The target was a helix-turn-helix transcriptional regulator from Nocardioides.

Target sequence: MPETAPPTTPQASSTGAPTDGSTASTLALSAREAQVIGLIVQGLSNDEIAATVFLSINSVKTYIRTAYRKIGVTRRAQAVVWGMTHGFAPDQGNGSRPD

Starting nanobody sequence: QLQLVESGGGLVQPGGSLRLSCAASGFFFFIFKHAWVRQPHGKGLEYIATIYLDGSRTVYSDSVKGRFTISRDNAKNTLYLQMNSLKPEDTAMYYCARLFFRGKRLELSYKGQGTQVTVSS

All structures and binding changes here were predicted by a computational model, and none was measured.

Step 1 was F100G, at a binder residue that packed against target Q42 and P90. The model suggested that the edit left affinity lower than that of the starting design, which remained the baseline. The variant could not be placed reliably on the target. Glycine may have made this binder loop too flexible.

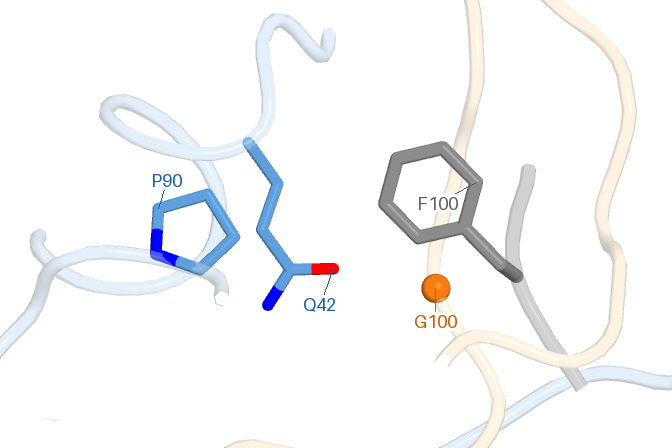
F100G, with the old side chain in gray, the new residue in orange and target Q42 and P90 in blue. In every panel, a dashed line is a polar contact in that particular model; some don't hold up in repeat predictions, and the text doesn't count them.

Step 2, I31L, changed an isoleucine lying against target A34, Q35 and F88. The mutant was expected to bind less avidly than the baseline. Its pose was uncertain, but since the two residues are equally large, the site may have preferred isoleucine's branching near the backbone.

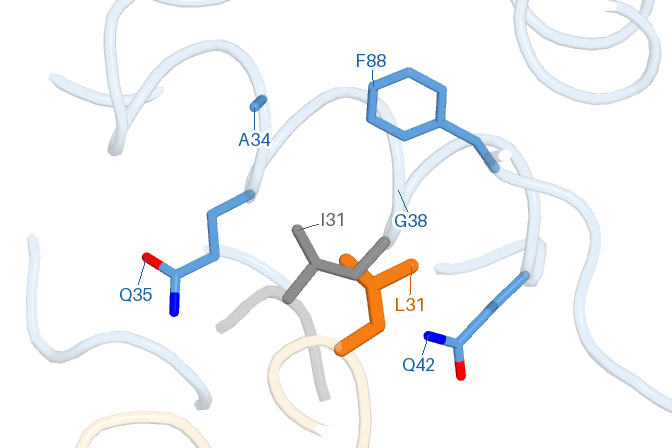
I31L with target A34, Q35, G38, Q42 and F88.

Step 3 was K104R, at a lysine with no steady target contact. Due to the edit, the predicted interaction was undermined. The positive charge was preserved, and no dependable contacts emerged to explain the loss.

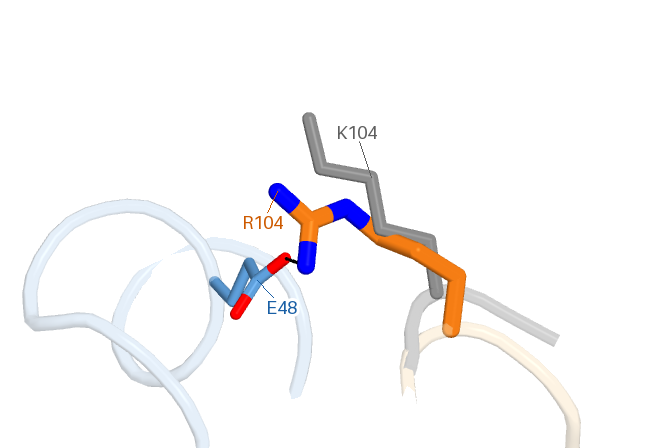
K104R with target E48.

Step 4, F100L, put leucine in place of the ring resting on target Q42 and P90. The model put affinity below the baseline and settled on no clear pose. Hydrophobic character alone was apparently not enough here.

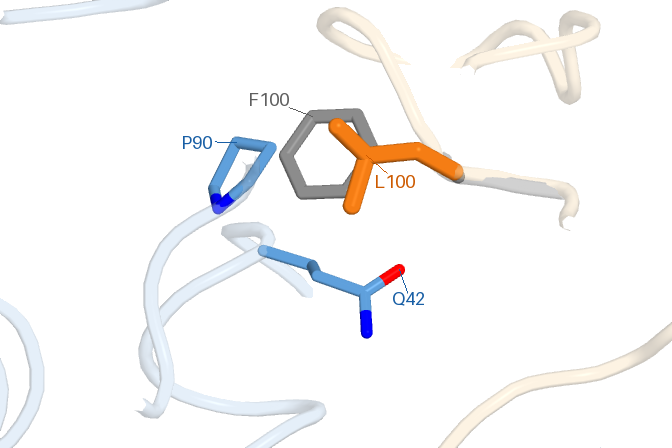
F100L laid onto the baseline pose, with target Q42 and P90.

Step 5 was R57L, replacing an arginine that lay against target F54. The mutant was predicted to bind less avidly, and its placement was unresolved. Leucine may have met the aromatic ring less well than arginine's flat, polar end did.

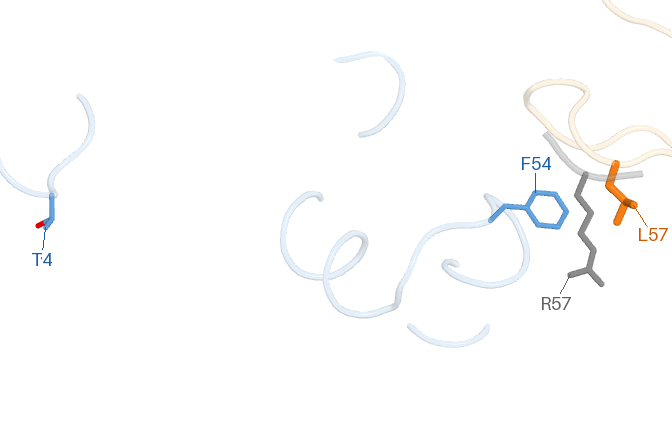
R57L with target T4 and F54.

Step 6, F100M, exchanged the ring against target Q42 and P90 for a flexible chain. The edit undermined the modelled interaction and left no trustworthy pose. Like leucine, methionine may have kept much of the ring's bulk without reproducing its fit.

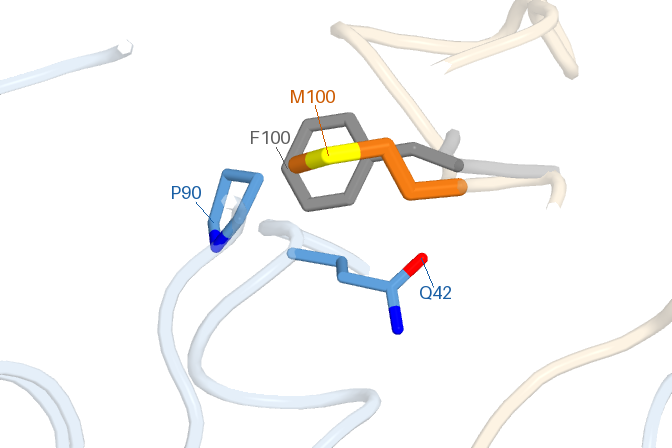
F100M laid onto the baseline pose, with target Q42 and P90.

Step 7, R98D, reversed the charge of a residue that grazed target P90 and D91. The model indicated lower affinity than before. The new contacts could not be established, though repulsion between the aspartate and target D91 was a plausible cause.

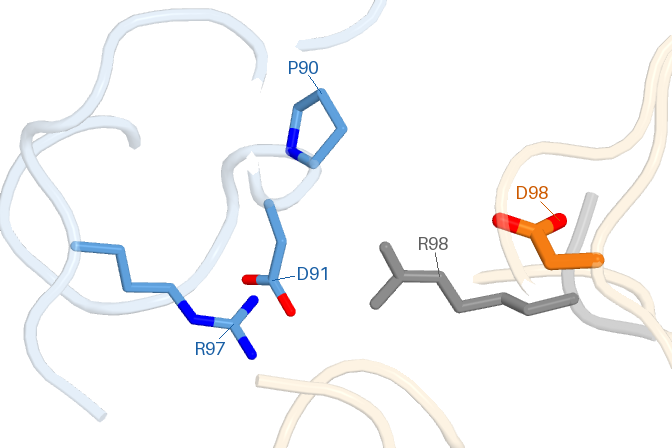
R98D laid onto the baseline pose, with target P90, D91 and R97.

Step 8, F100A, cut the side chain on target Q42 and P90 down to a methyl group. The mutant was expected to bind far more avidly and became the baseline. A100 only brushed those two residues, but the pose shifted and binder S109 gained a hydrogen bond to the backbone of target P90. Alanine probably made room for a better seating that phenylalanine, leucine and methionine obstructed, while restraining the loop more than glycine could.

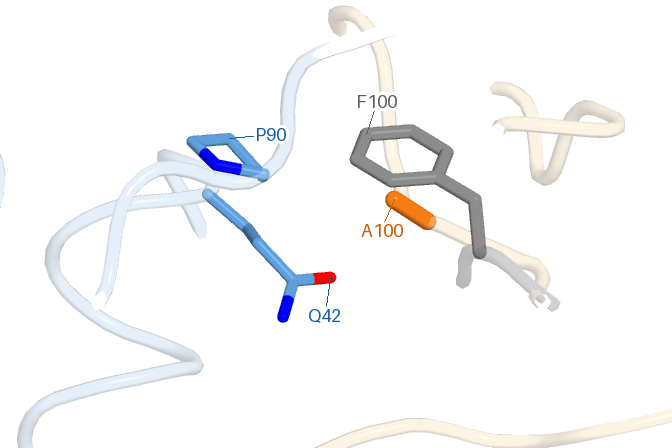
F100A with target Q42 and P90.

Step 9 made R57H on the F100A baseline, where the arginine still leaned on target F54. Due to the edit, the predicted interaction was reinforced, and F100A/R57H became the baseline. H57 packed against the same residue. Its compact, polar ring may have suited the target's phenylalanine better than either a long arginine or an aliphatic leucine.

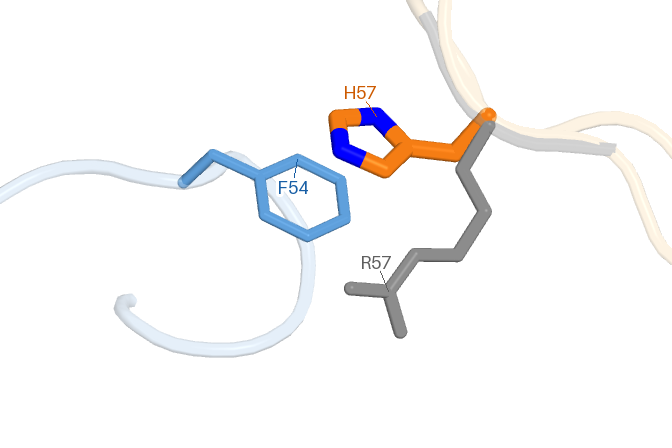
R57H with target F54, the previous binder laid onto the new pose.

Step 10 was F27N, at a phenylalanine in only glancing contact with target P18. The model suggested far lower affinity than the baseline and gave no reliable pose. So slight a contact did not explain so large a loss. The ring may instead have supported the binder loop carrying F28, F30 and I31.

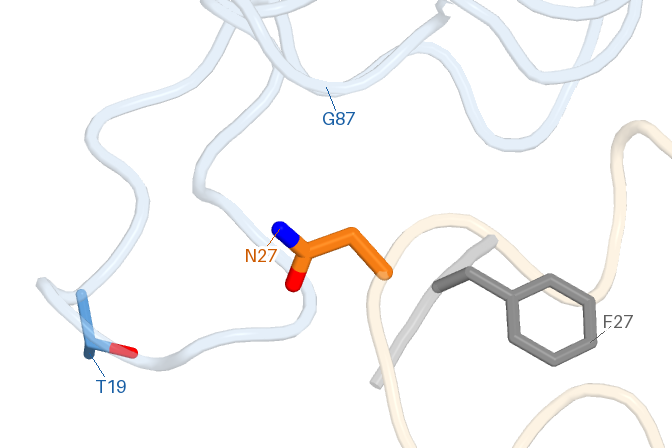
F27N with target T19 and G87.

Step 11, F28S, replaced a ring that packed against G87 and F88 in a target loop. The mutant was predicted to bind far less avidly, and its position on the target was uncertain. A small, polar serine probably could not cover the nonpolar surface that phenylalanine had buried.

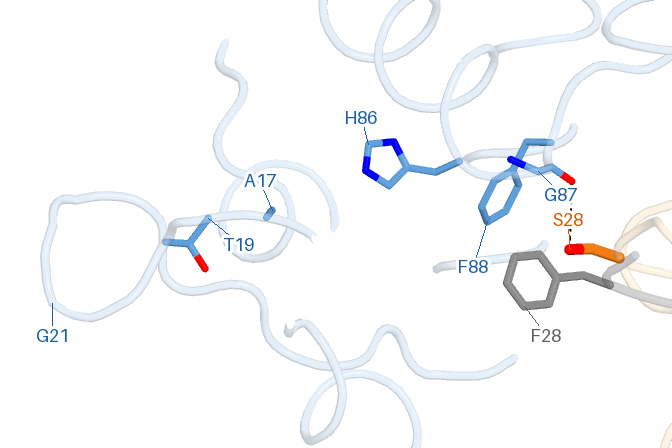
F28S with nearby target residues, including H86, G87 and F88.

Step 12 was H34Y, at a histidine without a lasting target contact. With this edit, the computed interaction was severely undermined. Y34 made no steady contact either, but the pose shifted and binder K104 formed a salt bridge with target E48. The larger ring may have disturbed how the binder's loops were supported, at a cost the salt bridge did not repay.

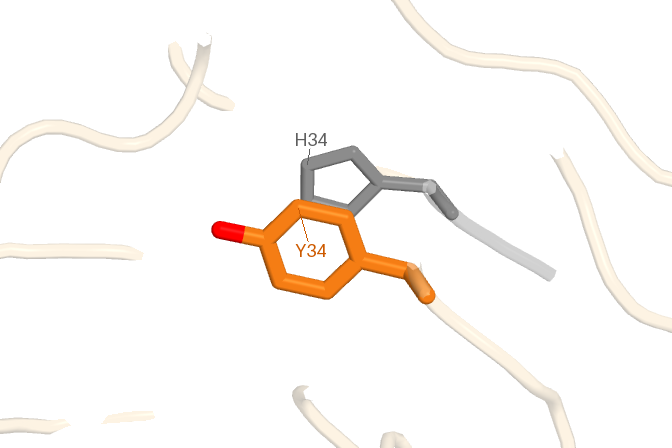
H34Y, with no target residue close enough to be drawn.

Step 13, F30N, changed a residue that packed on A31, A34 and Q35 of a target helix and made a backbone hydrogen bond to Q35. The model suggested that affinity fell below the baseline. N30 kept the hydrogen bond but lost the packing. Binder I31 gained packing on target G38 and a backbone hydrogen bond to target Q42, and binder A100 also settled against Q42. These additions apparently did not make up for an aromatic ring lying along the helix.

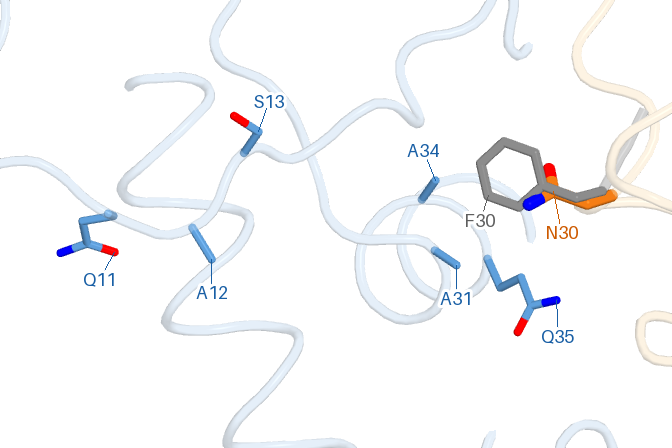
F30N with nearby target residues, including A31, A34 and Q35.

Step 14 was D54L, at a binder aspartate with no consistent partner on the target. The mutant was expected to bind far less avidly than the baseline. L54 just reached target R32 and Q35, binder K104 packed and formed a salt bridge with target E48, and binder L108 met target P98. A likely cost was trading a negative charge near target R32 for a hydrophobic group with little to pack against.

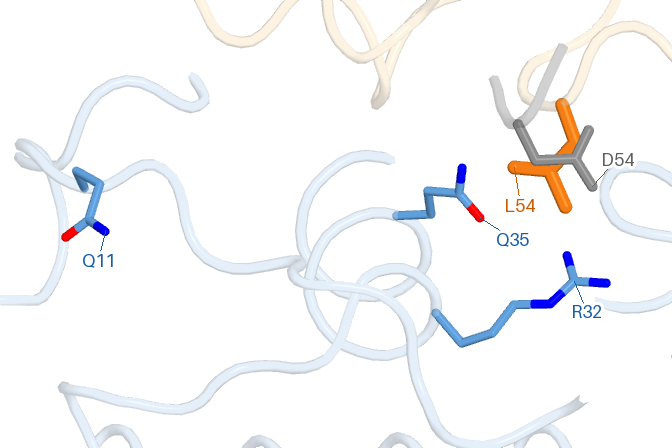
D54L with target Q11, R32 and Q35.

Step 15, A100G, removed the methyl group that lightly touched target Q42 and P90. Due to the edit, the predicted interaction was greatly weakened, and no convincing pose remained. Since alanine contributed so little direct contact, added backbone freedom seemed the likelier cause, as in step 1.

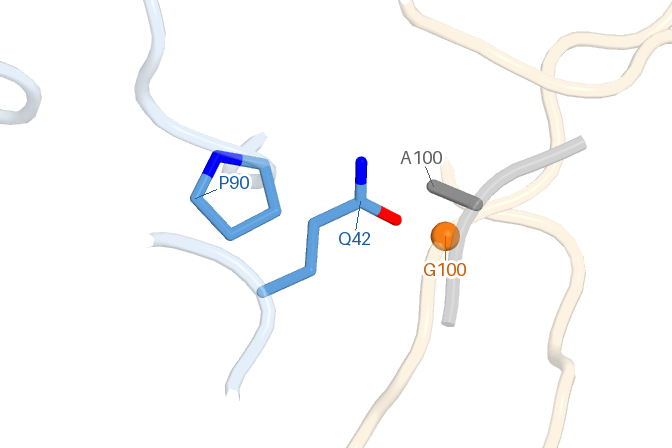
A100G with target Q42 and P90.

Step 16 was Y52S, at a tyrosine that rested on target F54 in the F100A/R57H baseline. The model suggested higher affinity than before, and the edit was kept. S52 scarcely touched that residue, but the pose shifted and binder F101 gained packing on target T52. As with F100A, a smaller side chain may have let the rest of the interface sit better.

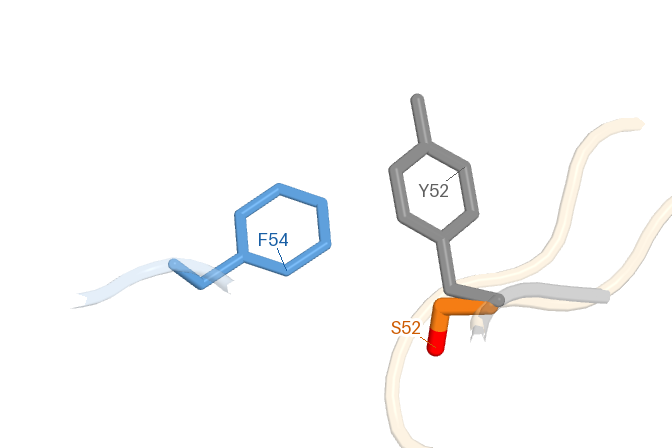
Y52S with target F54, the previous binder laid onto the new pose.

The best design overall was Y52S/R57H/F100A. It was predicted to bind far better than the starting design, and its interface was modelled with confidence.

Final sequence: QLQLVESGGGLVQPGGSLRLSCAASGFFFFIFKHAWVRQPHGKGLEYIATISLDGSHTVYSDSVKGRFTISRDNAKNTLYLQMNSLKPEDTAMYYCARLAFRGKRLELSYKGQGTQVTVSS

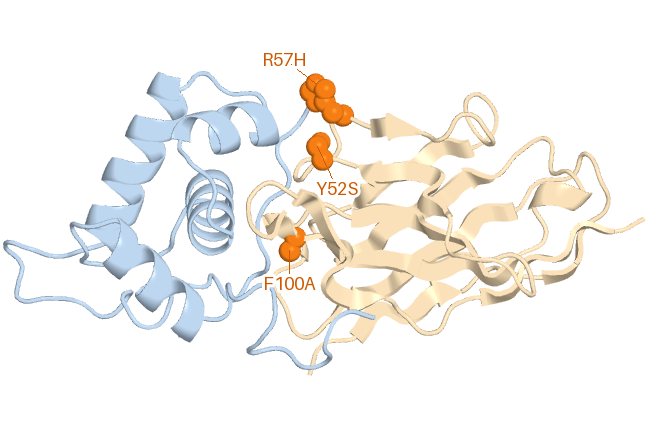
The final complex, with the target in pale blue, the binder in pale orange and the side chains of Y52S/R57H/F100A as orange spheres.

For this target, the predictions favored an interface carried by hydrophobic side chains. Binder F28 covered target G87 and F88, binder F30 lay on target P6, A31, A34 and Q35, and binder I31 spanned target A34, Q35 and F88. Small polar residues at 28 or 30 fared worse, as did leucine at 31. Binder F101 packed on target L39, Q42, L44 and T52, and binder L53 on target Q35, though neither was tested by an edit.

Polar contacts completed the final model. Binder F30 and F101 made backbone hydrogen bonds to target Q35 and Q42, respectively, and binder R98 and S109 both bonded to the backbone of target P90. Salt bridges joined binder D54 to target R32 and binder K104 to target E48. The predictions favored keeping D54, R98 and K104, although the E48 bridge also appeared in two much poorer variants and was no guarantee of improvement.

Beside target F54, the model preferred serine at binder position 52 and histidine at 57. At binder position 100 it favored alanine over both glycine and the bulkier residues tried. It also argued against treating binder F27 and H34 as free to change, since the edit tried at each carried a large predicted cost despite their having little or no contact with the target.